# Side-chain swaps in a minibinder against a bacterial response regulatory domain-containing protein

Target sequence: MDKAILCVDDEKSILDSLKGQLKRNLGHDFIIEQAEDAKEAMEVLEELMLEQDIQVVVIVSDWLMPDIKGDEFLTEVHARWPGIKKILLTGHANVDAVQRLTNNDSLYAMLQKPWQEDELINTIQSGL

Starting minibinder: SSEVEKKLKELIKNFEKSKYKGFQVFVPKFKLLLKAADESLEELERYYEIVKEGKEESKTNQFMFNLLLELAEKLMEEKRERLGGGGEEKNN

Folding the sequences together gives this model.
């Protein structure tokens, strides 16, 4: 069964950087896919996992709540595919969001934007 | 006592049980923050500067350093408000 990592970010330059870093380090073992928002991310997840029999093992997303849309996305993914490890990249530490998300079984890690490539890759590999 | 201290205690519990080593290795720093908050505004301000220095010296763990700093700032705000409103010397 092929395995994939999904990157979710509304900025194309961030997606390009994430995809480049992940392909260089993990592209031999993983398909690297991307989405620009939660709706596209759900469509990609459904296509990969339900239609193509590709296991998404990690989601790397830049979305940290207080925005309802990012929280709704992570909650829906957890309900449907609880085994996917979620790694958040965020520009802002928010105590309430961290408290909520660390109570969630599926949140694996959180990293600060801007991020270090080695830190991101090591964090992903520690979750595999 | 404070709502921020309650949140800090809950975060420590969550980080202790996490499988992610990035959370676990910071637990001692969060416990020291709680201790400093229990001691005084001066100890809290001293610890805040230590965390800032640690963040500047580190290339990684920036999220965890920023979380510590945010919590420390909220705790200092609570203590400064209480000192301005009440004169807390007699109780400490």
């Amino acid at each position: 069964m092929d395995k994939a990592i999904l990157c979710v970010d509304d900025e194309k330059s961030i997606l390009d950087s994430l995809k480049g870093q992940l392909k260089r380090n993990l592209g031999h073992d993983f398909i690297i896919e991307q989405a620009e928002d939660a709706k596209e991310a759900m469509e990609v997840l459904e296509e990969l996992m339900l239609e193509q029999d590709i296991q998404v093992v990690v989601i790397v997303s830049d979305w940290l709540m207080p925005d309802i849309k990012g929280d709704e996305f992570l909650t829906e993914v957890h309900a449907r595919w609880p085994g996917i490890k979620k790694i958040l990249l965020t520009g802002h530490a928010n105590v309430d969001a961290v408290q909520r998300l660390t109570n969630n079984d599926s949140l694996y890690a959180m990293l600060q934007k801007p991020w270090q490539e080695d830190e991101l890759i090591n964090t992903i590999q520690s979750g595999l | 006592s404070s709502e921020v201290e309650k949140k800090l205690k809950e975060l420590i519990k969550n980080f202790e049980k996490s499988k992610y080593k990035g959370f676990q290795v910071f637990v001692p720093k969060f416990k020291l923050l709680l201790k400093a908050a229990d001691e005084s505004l001066e100890e809290l301000e001293r610890y805040y500067e230590i965390v800032k220095e640690g963040k500047e010296e580190s290339k990684t763990n920036q999220f965890m350093f920023n979380l510590l700093l945010e919590l420390a700032e909220k705790l200092m705000e609570e203590k400064r408000e209480r000192l301005g409103g009440g004169g807390e010397e007699k109780n400490n």

Every structure and binding outcome described here was computed, not measured.

## Serine at 14, glutamine at 70

With serine in place of binder Asn14 and glutamine in place of Glu70, predicted binding moved downward. In helix 1, Asn14 had hydrogen-bonded to target Thr102 and Asn103, while Glu70 in helix 4 had rested on target Val95. Serine may have been too short to keep those bonds, but the variant could not be placed reliably.

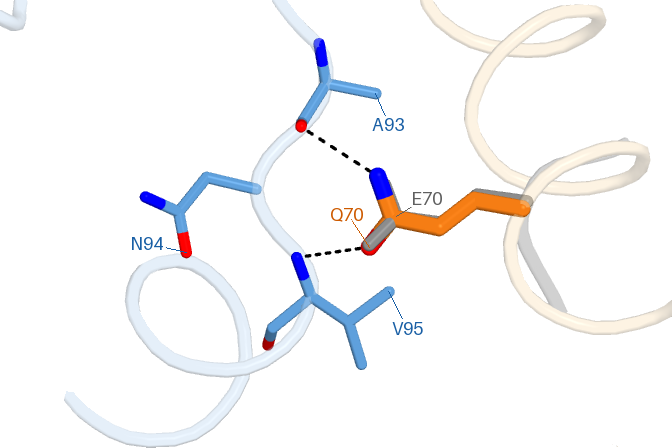
Glutamine in place of Glu70 near target Ala93, Asn94 and Val95, with the old side chain gray, the new one orange and target residues blue. Throughout, dashed lines are the polar contacts of just the one model drawn; the text follows the consensus of the predictions, so the two can differ.

## Glutamate at 15, valine at 71

As a result of glutamate in place of Phe15 and valine in place of Leu71, much predicted affinity was lost. The original residues, in helices 1 and 4, had covered target Val98 and Val95 respectively. No dependable complex emerged, perhaps because a carboxylate is costly to bury against valine.

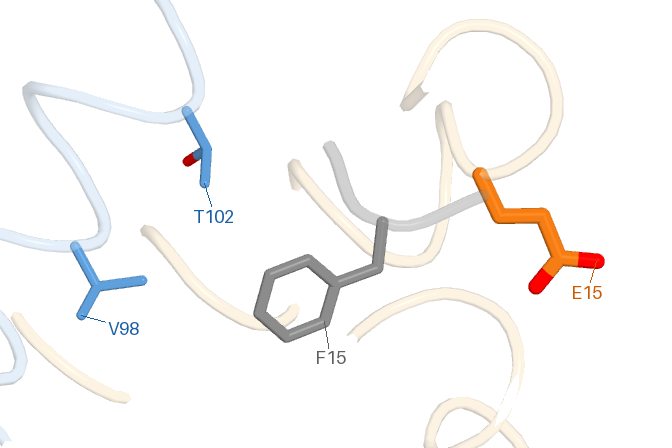
Glutamate in place of Phe15, overlaid on the earlier pose near target Val98 and Thr102.

## Tyrosine at 14, lysine at 23, leucine at 70

For tyrosine in place of Asn14, lysine in place of Phe23 and leucine in place of Glu70, the predicted result was a large loss of binding. Phe23 in helix 2 had touched target Ala109. Charge there, or a bulky ring replacing the hydrogen-bonding Asn14, could have been responsible, although the variant's position was uncertain.

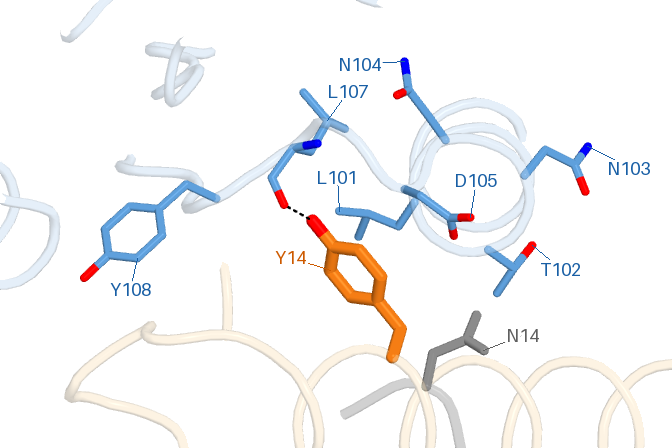
Tyrosine in place of Asn14, with target residues including Thr102, Asn103 and Tyr108.

## Proline at 22, histidine at 70, alanine at 71

When proline in place of Gly22, histidine in place of Glu70 and alanine in place of Leu71 were introduced, predicted binding improved greatly, and this variant replaced the start as the working design. His70 kept glutamate's contact with target Val95, hydrogen-bonded to its backbone and also lay against target Asn94. Ala71 only grazed that valine, and position 22 in helix 2 still made no lasting contact.

Binder Leu67 also reached target Asn94, binder Lys74 formed a salt bridge with target Asp96, and binder Tyr20 bonded to the backbone of target Met110, though some packing by helices 1 and 2 was lost. The smaller alanine may have let helix 4 settle, and proline may have stiffened the binder, but no swap was tested alone.

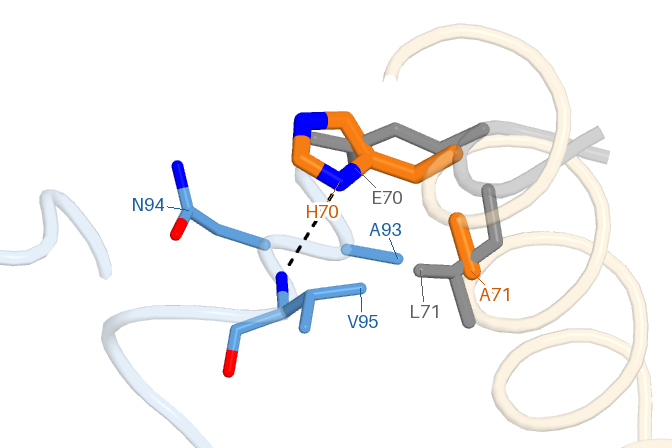
Histidine in place of Glu70 and alanine in place of Leu71 near target Ala93, Asn94 and Val95.

## Serine at 60, methionine at 71

The model suggested that serine in place of Thr60 and methionine in place of Ala71 left affinity far lower than before. Lacking threonine's methyl group, loop residue 60 nearly lost touch with target Glu119. Met71 restored packing against target Val95, but binder Leu67 left target Asn94, so the added bulk may have shifted helix 4.

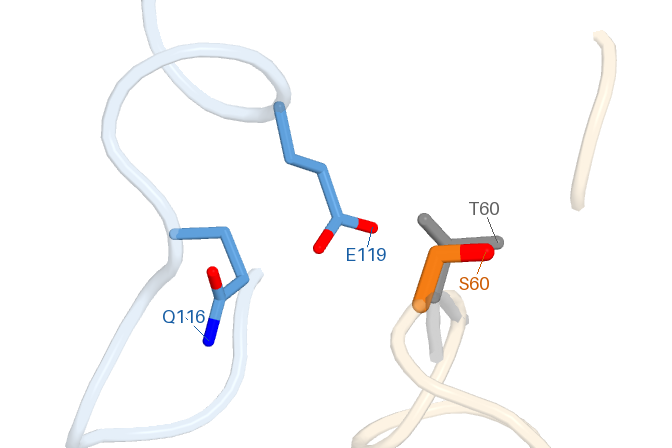
Serine in place of Thr60 near target Gln116 and Glu119.

## Tyrosine at 63, serine at 71

With tyrosine in place of Phe63 and serine in place of Ala71, modelled recognition was far poorer than in the working design. Phe63 in helix 4 had nestled among target Thr90, Ala93, Val98, Met110, Leu111 and Gln112. Tyrosine kept these neighbours and bonded to the backbone of target Asn94, while Ser71 remained peripheral. Binder His70, however, lost its own backbone bond, suggesting that the new hydroxyl groups were accommodated at a price.

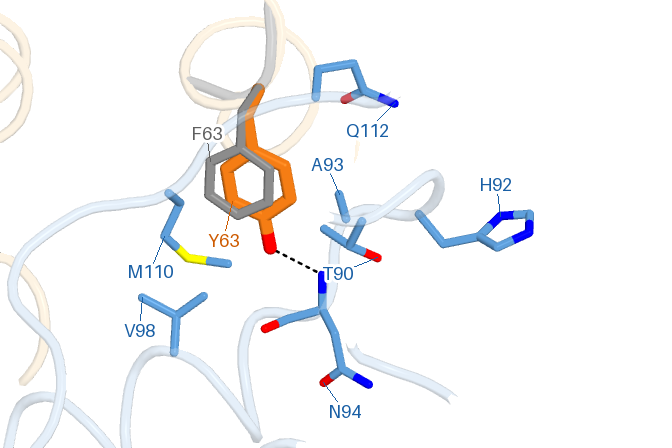
Tyrosine in place of Phe63, with target residues including Ala93, Asn94, Val98 and Met110.

## Isoleucine at 11, alanine at 54

With isoleucine in place of Leu11 and alanine in place of Gly54, predicted binding moved upward, and both swaps joined the working design. Ile11 in helix 1 met target Val98 and Gln99, as leucine had, and position 54 stayed off the interface. Binder Asn14 gained a bond to the backbone of target Thr102, while binder Tyr20 lost its backbone bond and Lys74 its salt bridge. These mixed changes did not explain the gain, though alanine may have steadied helix 3.

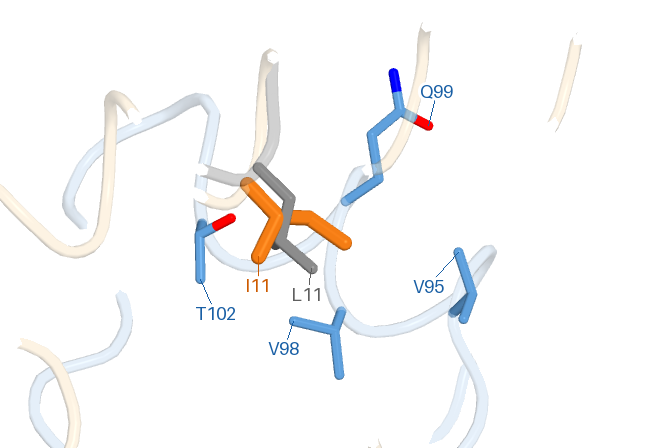
Isoleucine in place of Leu11 near target Val95, Val98, Gln99 and Thr102.

## Isoleucine at 8 and 14, leucine at 20

As a result of isoleucine in place of both Leu8 and Asn14, and leucine in place of Tyr20, much computed affinity was lost. Leu8 in helix 1 had touched target Val95, and loop residue Tyr20 had spanned target Tyr108, Ala109 and Thr123. No reliable arrangement was found, plausibly because aliphatic side chains supplied neither asparagine's hydrogen bonds nor tyrosine's broad face.

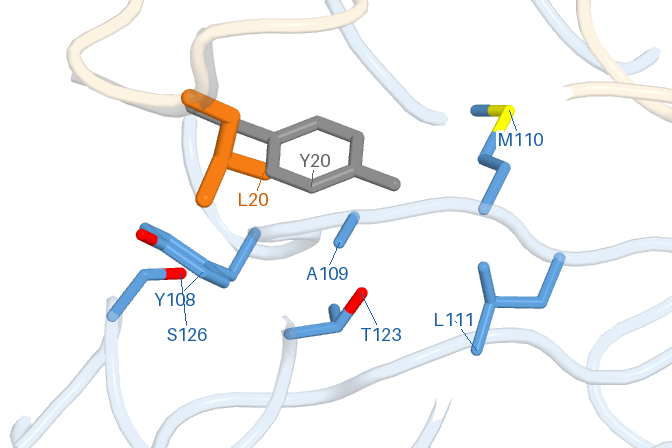
Leucine in place of Tyr20, overlaid on the earlier pose with target residues including Tyr108, Ala109 and Thr123.

## Leucine at 11, aspartate at 23, arginine at 59

For leucine in place of Ile11, aspartate in place of Phe23 and arginine in place of Lys59, the predicted result was a large loss of binding. Phe23 had covered target Ala109 and Met110, whereas loop residue Lys59 had merely brushed target Gln116. The new geometry was uncertain, but a charge facing that nonpolar patch seemed the likeliest cause.

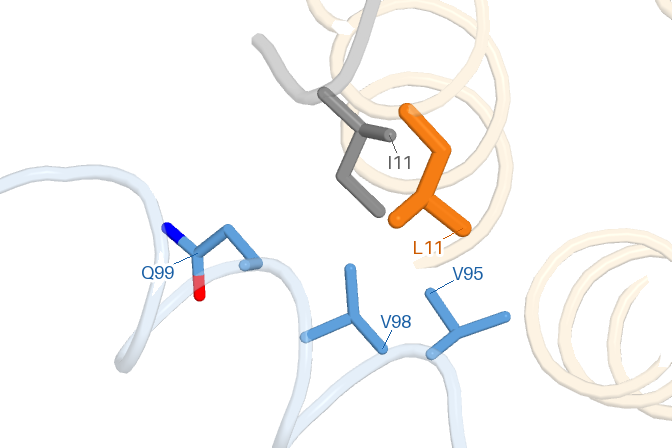
Leucine in place of Ile11, overlaid on the earlier pose near target Val95, Val98 and Gln99.

## Aspartate at 18, leucine at 63

When aspartate in place of Ser18 and leucine in place of Phe63 were introduced, predicted binding declined sharply. Loop residue 18 lost its faint contact with target Tyr108. Leu63 no longer reached target Thr90, Val98 or Leu111 and probably underfilled the pocket. A new salt bridge from binder Lys19 to target Asp105 did not compensate.

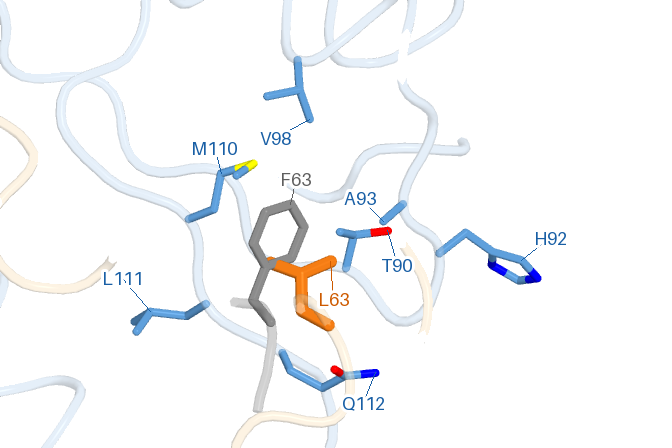
Leucine in place of Phe63, with target residues including Thr90, Val98 and Leu111.

## Leucine at 15, histidine at 60, methionine at 63

The model suggested that leucine in place of Phe15, histidine in place of Thr60 and methionine in place of Phe63 left affinity much lower. His60 added contact with target Gln116 and a hydrogen bond to target Asp118. Both phenylalanines, however, had pressed on target Val98 and neither replacement did, which may have outweighed those additions.

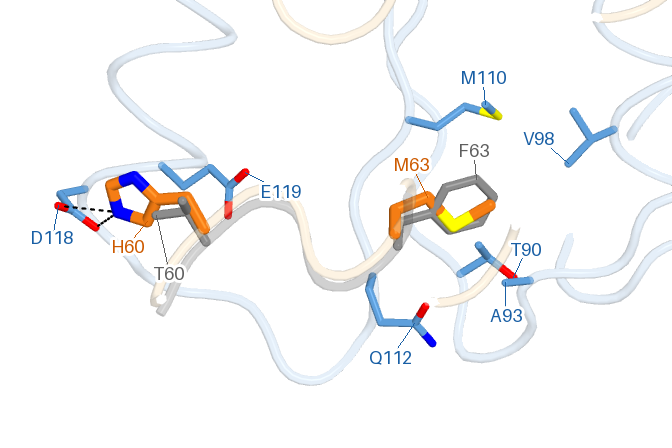
Methionine in place of Phe63 and histidine in place of Thr60, with target residues including Val98, Met110 and Asp118.

## Arginine at 59, glutamine at 67

With arginine in place of Lys59 and glutamine in place of Leu67, predicted recognition was far poorer than in the working design. Leu67 in helix 4 had sat against target Ala93, Asn94, Val95 and Val98. The variant found no convincing placement, possibly because an amide would have to shed water against this largely nonpolar surface.

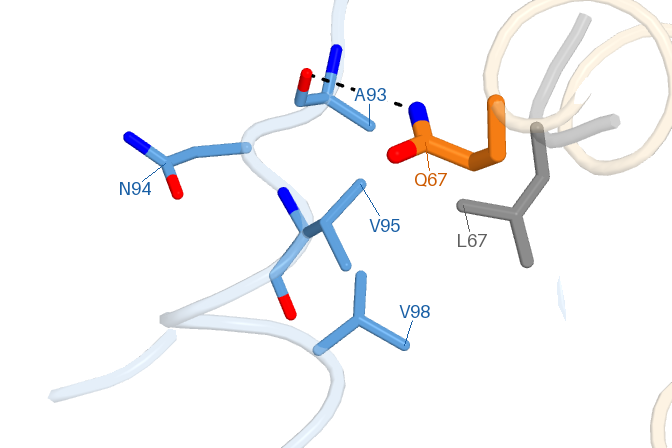
Glutamine in place of Leu67 near target Ala93, Asn94, Val95 and Val98.

## Leucine at 11 and 20, tryptophan at 63

With leucine in place of both Ile11 and Tyr20, and tryptophan in place of Phe63, predicted binding moved steeply downward. The new contacts could not be assigned with confidence. Tryptophan may have overfilled the pocket beside target Met110, while leucine may have covered less of target Tyr108 and Ala109 than tyrosine had.

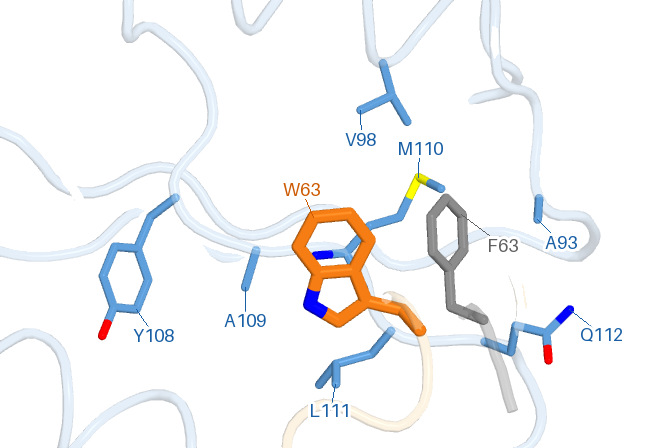
Tryptophan in place of Phe63, with target residues including Ala93, Val98 and Met110.

## Glutamate at 7, histidine at 60

As a result of glutamate in place of Lys7 and histidine in place of Thr60, much modelled affinity was lost. Lys7 had formed a salt bridge with target Asp96. Glutamate gave that up, and binder Glu10 lost its bonds to target Gln99 and Asn103, consistent with repulsion disturbing helix 1. His60 again bonded to target Asp118, but its share in the outcome was unresolved.

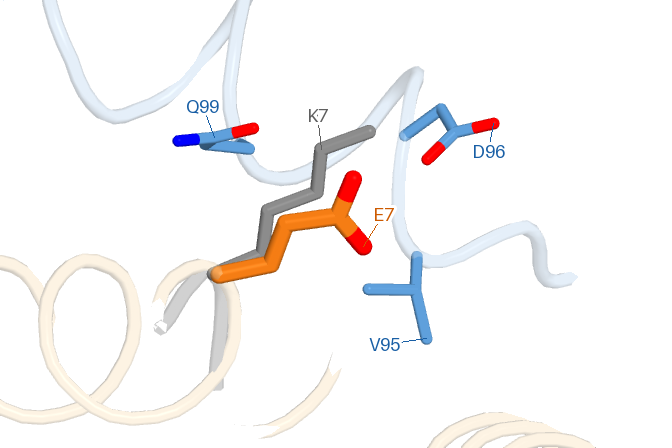
Glutamate in place of Lys7 near target Val95, Asp96 and Gln99.

## Leucine at 11, tryptophan at 20, asparagine at 70

For leucine in place of Ile11, tryptophan in place of Tyr20 and asparagine in place of His70, the computed result was a large loss of binding. Leu11 kept isoleucine's partners, and Trp20 extended onto target Met110 and Leu111. Asn70 retained the backbone bond but packed against target Ala93 instead of Asn94 and Val95. Histidine's ring may therefore have mattered, though the contacts did not clearly explain so large a drop.

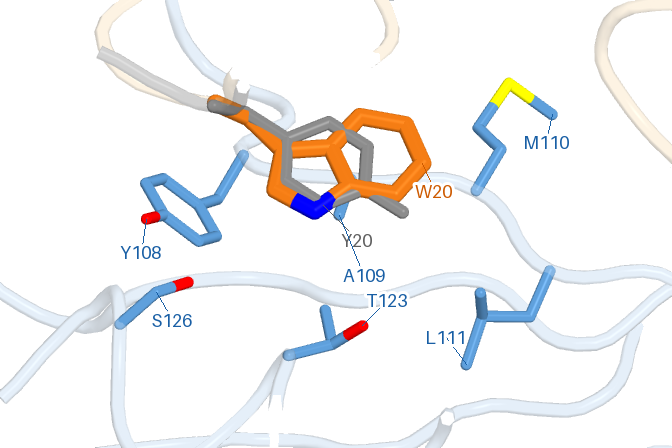
Tryptophan in place of Tyr20, with target residues including Tyr108, Met110 and Leu111.

## Aspartate at 10, leucine at 19 and 66

When aspartate in place of Glu10 and leucine in place of both Lys19 and Asn66 were introduced, predicted binding declined greatly. The shorter Asp10 bonded to target Gln99 but no longer to Asn103. In helix 4, Leu66 touched target Gln112 without asparagine's hydrogen bond, while loop residue 19 still only skimmed target Tyr108. The missing bonds offered a plausible explanation.

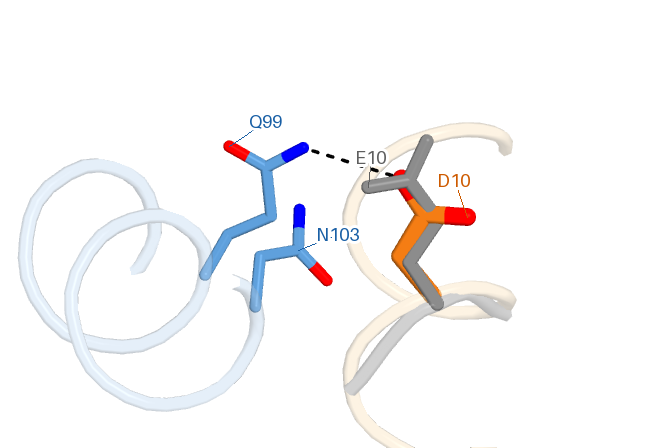
Aspartate in place of Glu10 near target Gln99 and Asn103.

## Methionine at 23 and 67

The model suggested that methionine in place of both Phe23 and Leu67 left affinity far lower than before. Met23 preserved contact with target Ala109 and Met110. Met67 kept target Val95 and Val98 but lost Ala93 and Asn94, and binder helix 1 lost its bonds to target Asn103. Branched leucine may have fitted this surface better than flexible methionine.

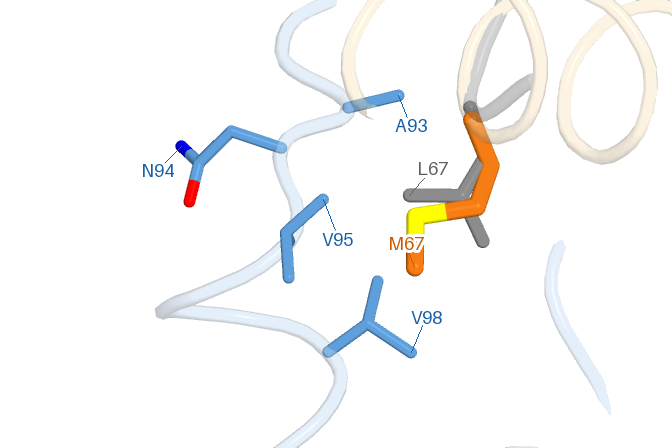
Methionine in place of Leu67 near target Ala93, Asn94, Val95 and Val98.

## The final design

The best design carried Ile11, Pro22, Ala54, His70 and Ala71. It had a confidently modelled interface and was predicted to bind far better than the start.

Final sequence: SSEVEKKLKEIIKNFEKSKYKPFQVFVPKFKLLLKAADESLEELERYYEIVKEAKEESKTNQFMFNLLLHAAEKLMEEKRERLGGGGEEKNN

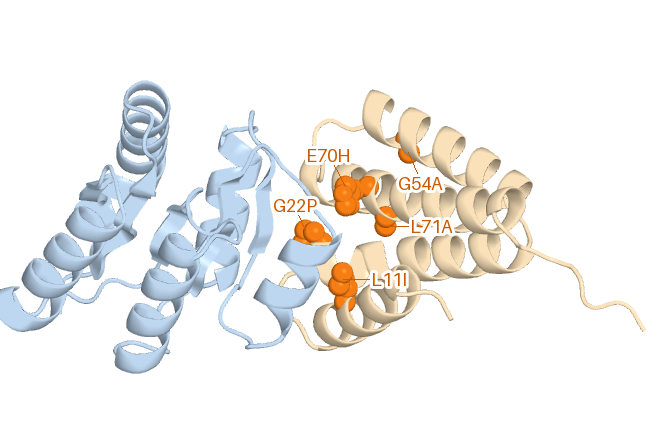
The final complex, with the target pale blue, the binder pale orange and side chains differing from the start as orange spheres.

## What the target wanted from a binder

The predictions favored a closely fitted nonpolar centre, although grouped swaps left each preference an inference. Binder Phe63 filled the pocket around target Val98 and Met110, with branched Ile11 and Leu67 and aromatic Phe15 meeting the same valine. The binder's Tyr20 and Phe23 rings covered the target strand around Ala109.

Around that centre, they favored a positive residue at binder position 7 for target Asp96, glutamate at 10 and asparagine at 14 for target Gln99, Thr102 and Asn103, threonine at 60 for target Glu119, and asparagine at 66 for target Gln112. Histidine at 70 beside a small alanine at 71 suited target Asn94 and Val95.

They disfavored variants that put charged or polar groups on the nonpolar patches, replaced binder Phe63, reversed the charge at 7, or shortened or removed hydrogen-bonding side chains. Added contacts alone did not ensure stronger predicted binding.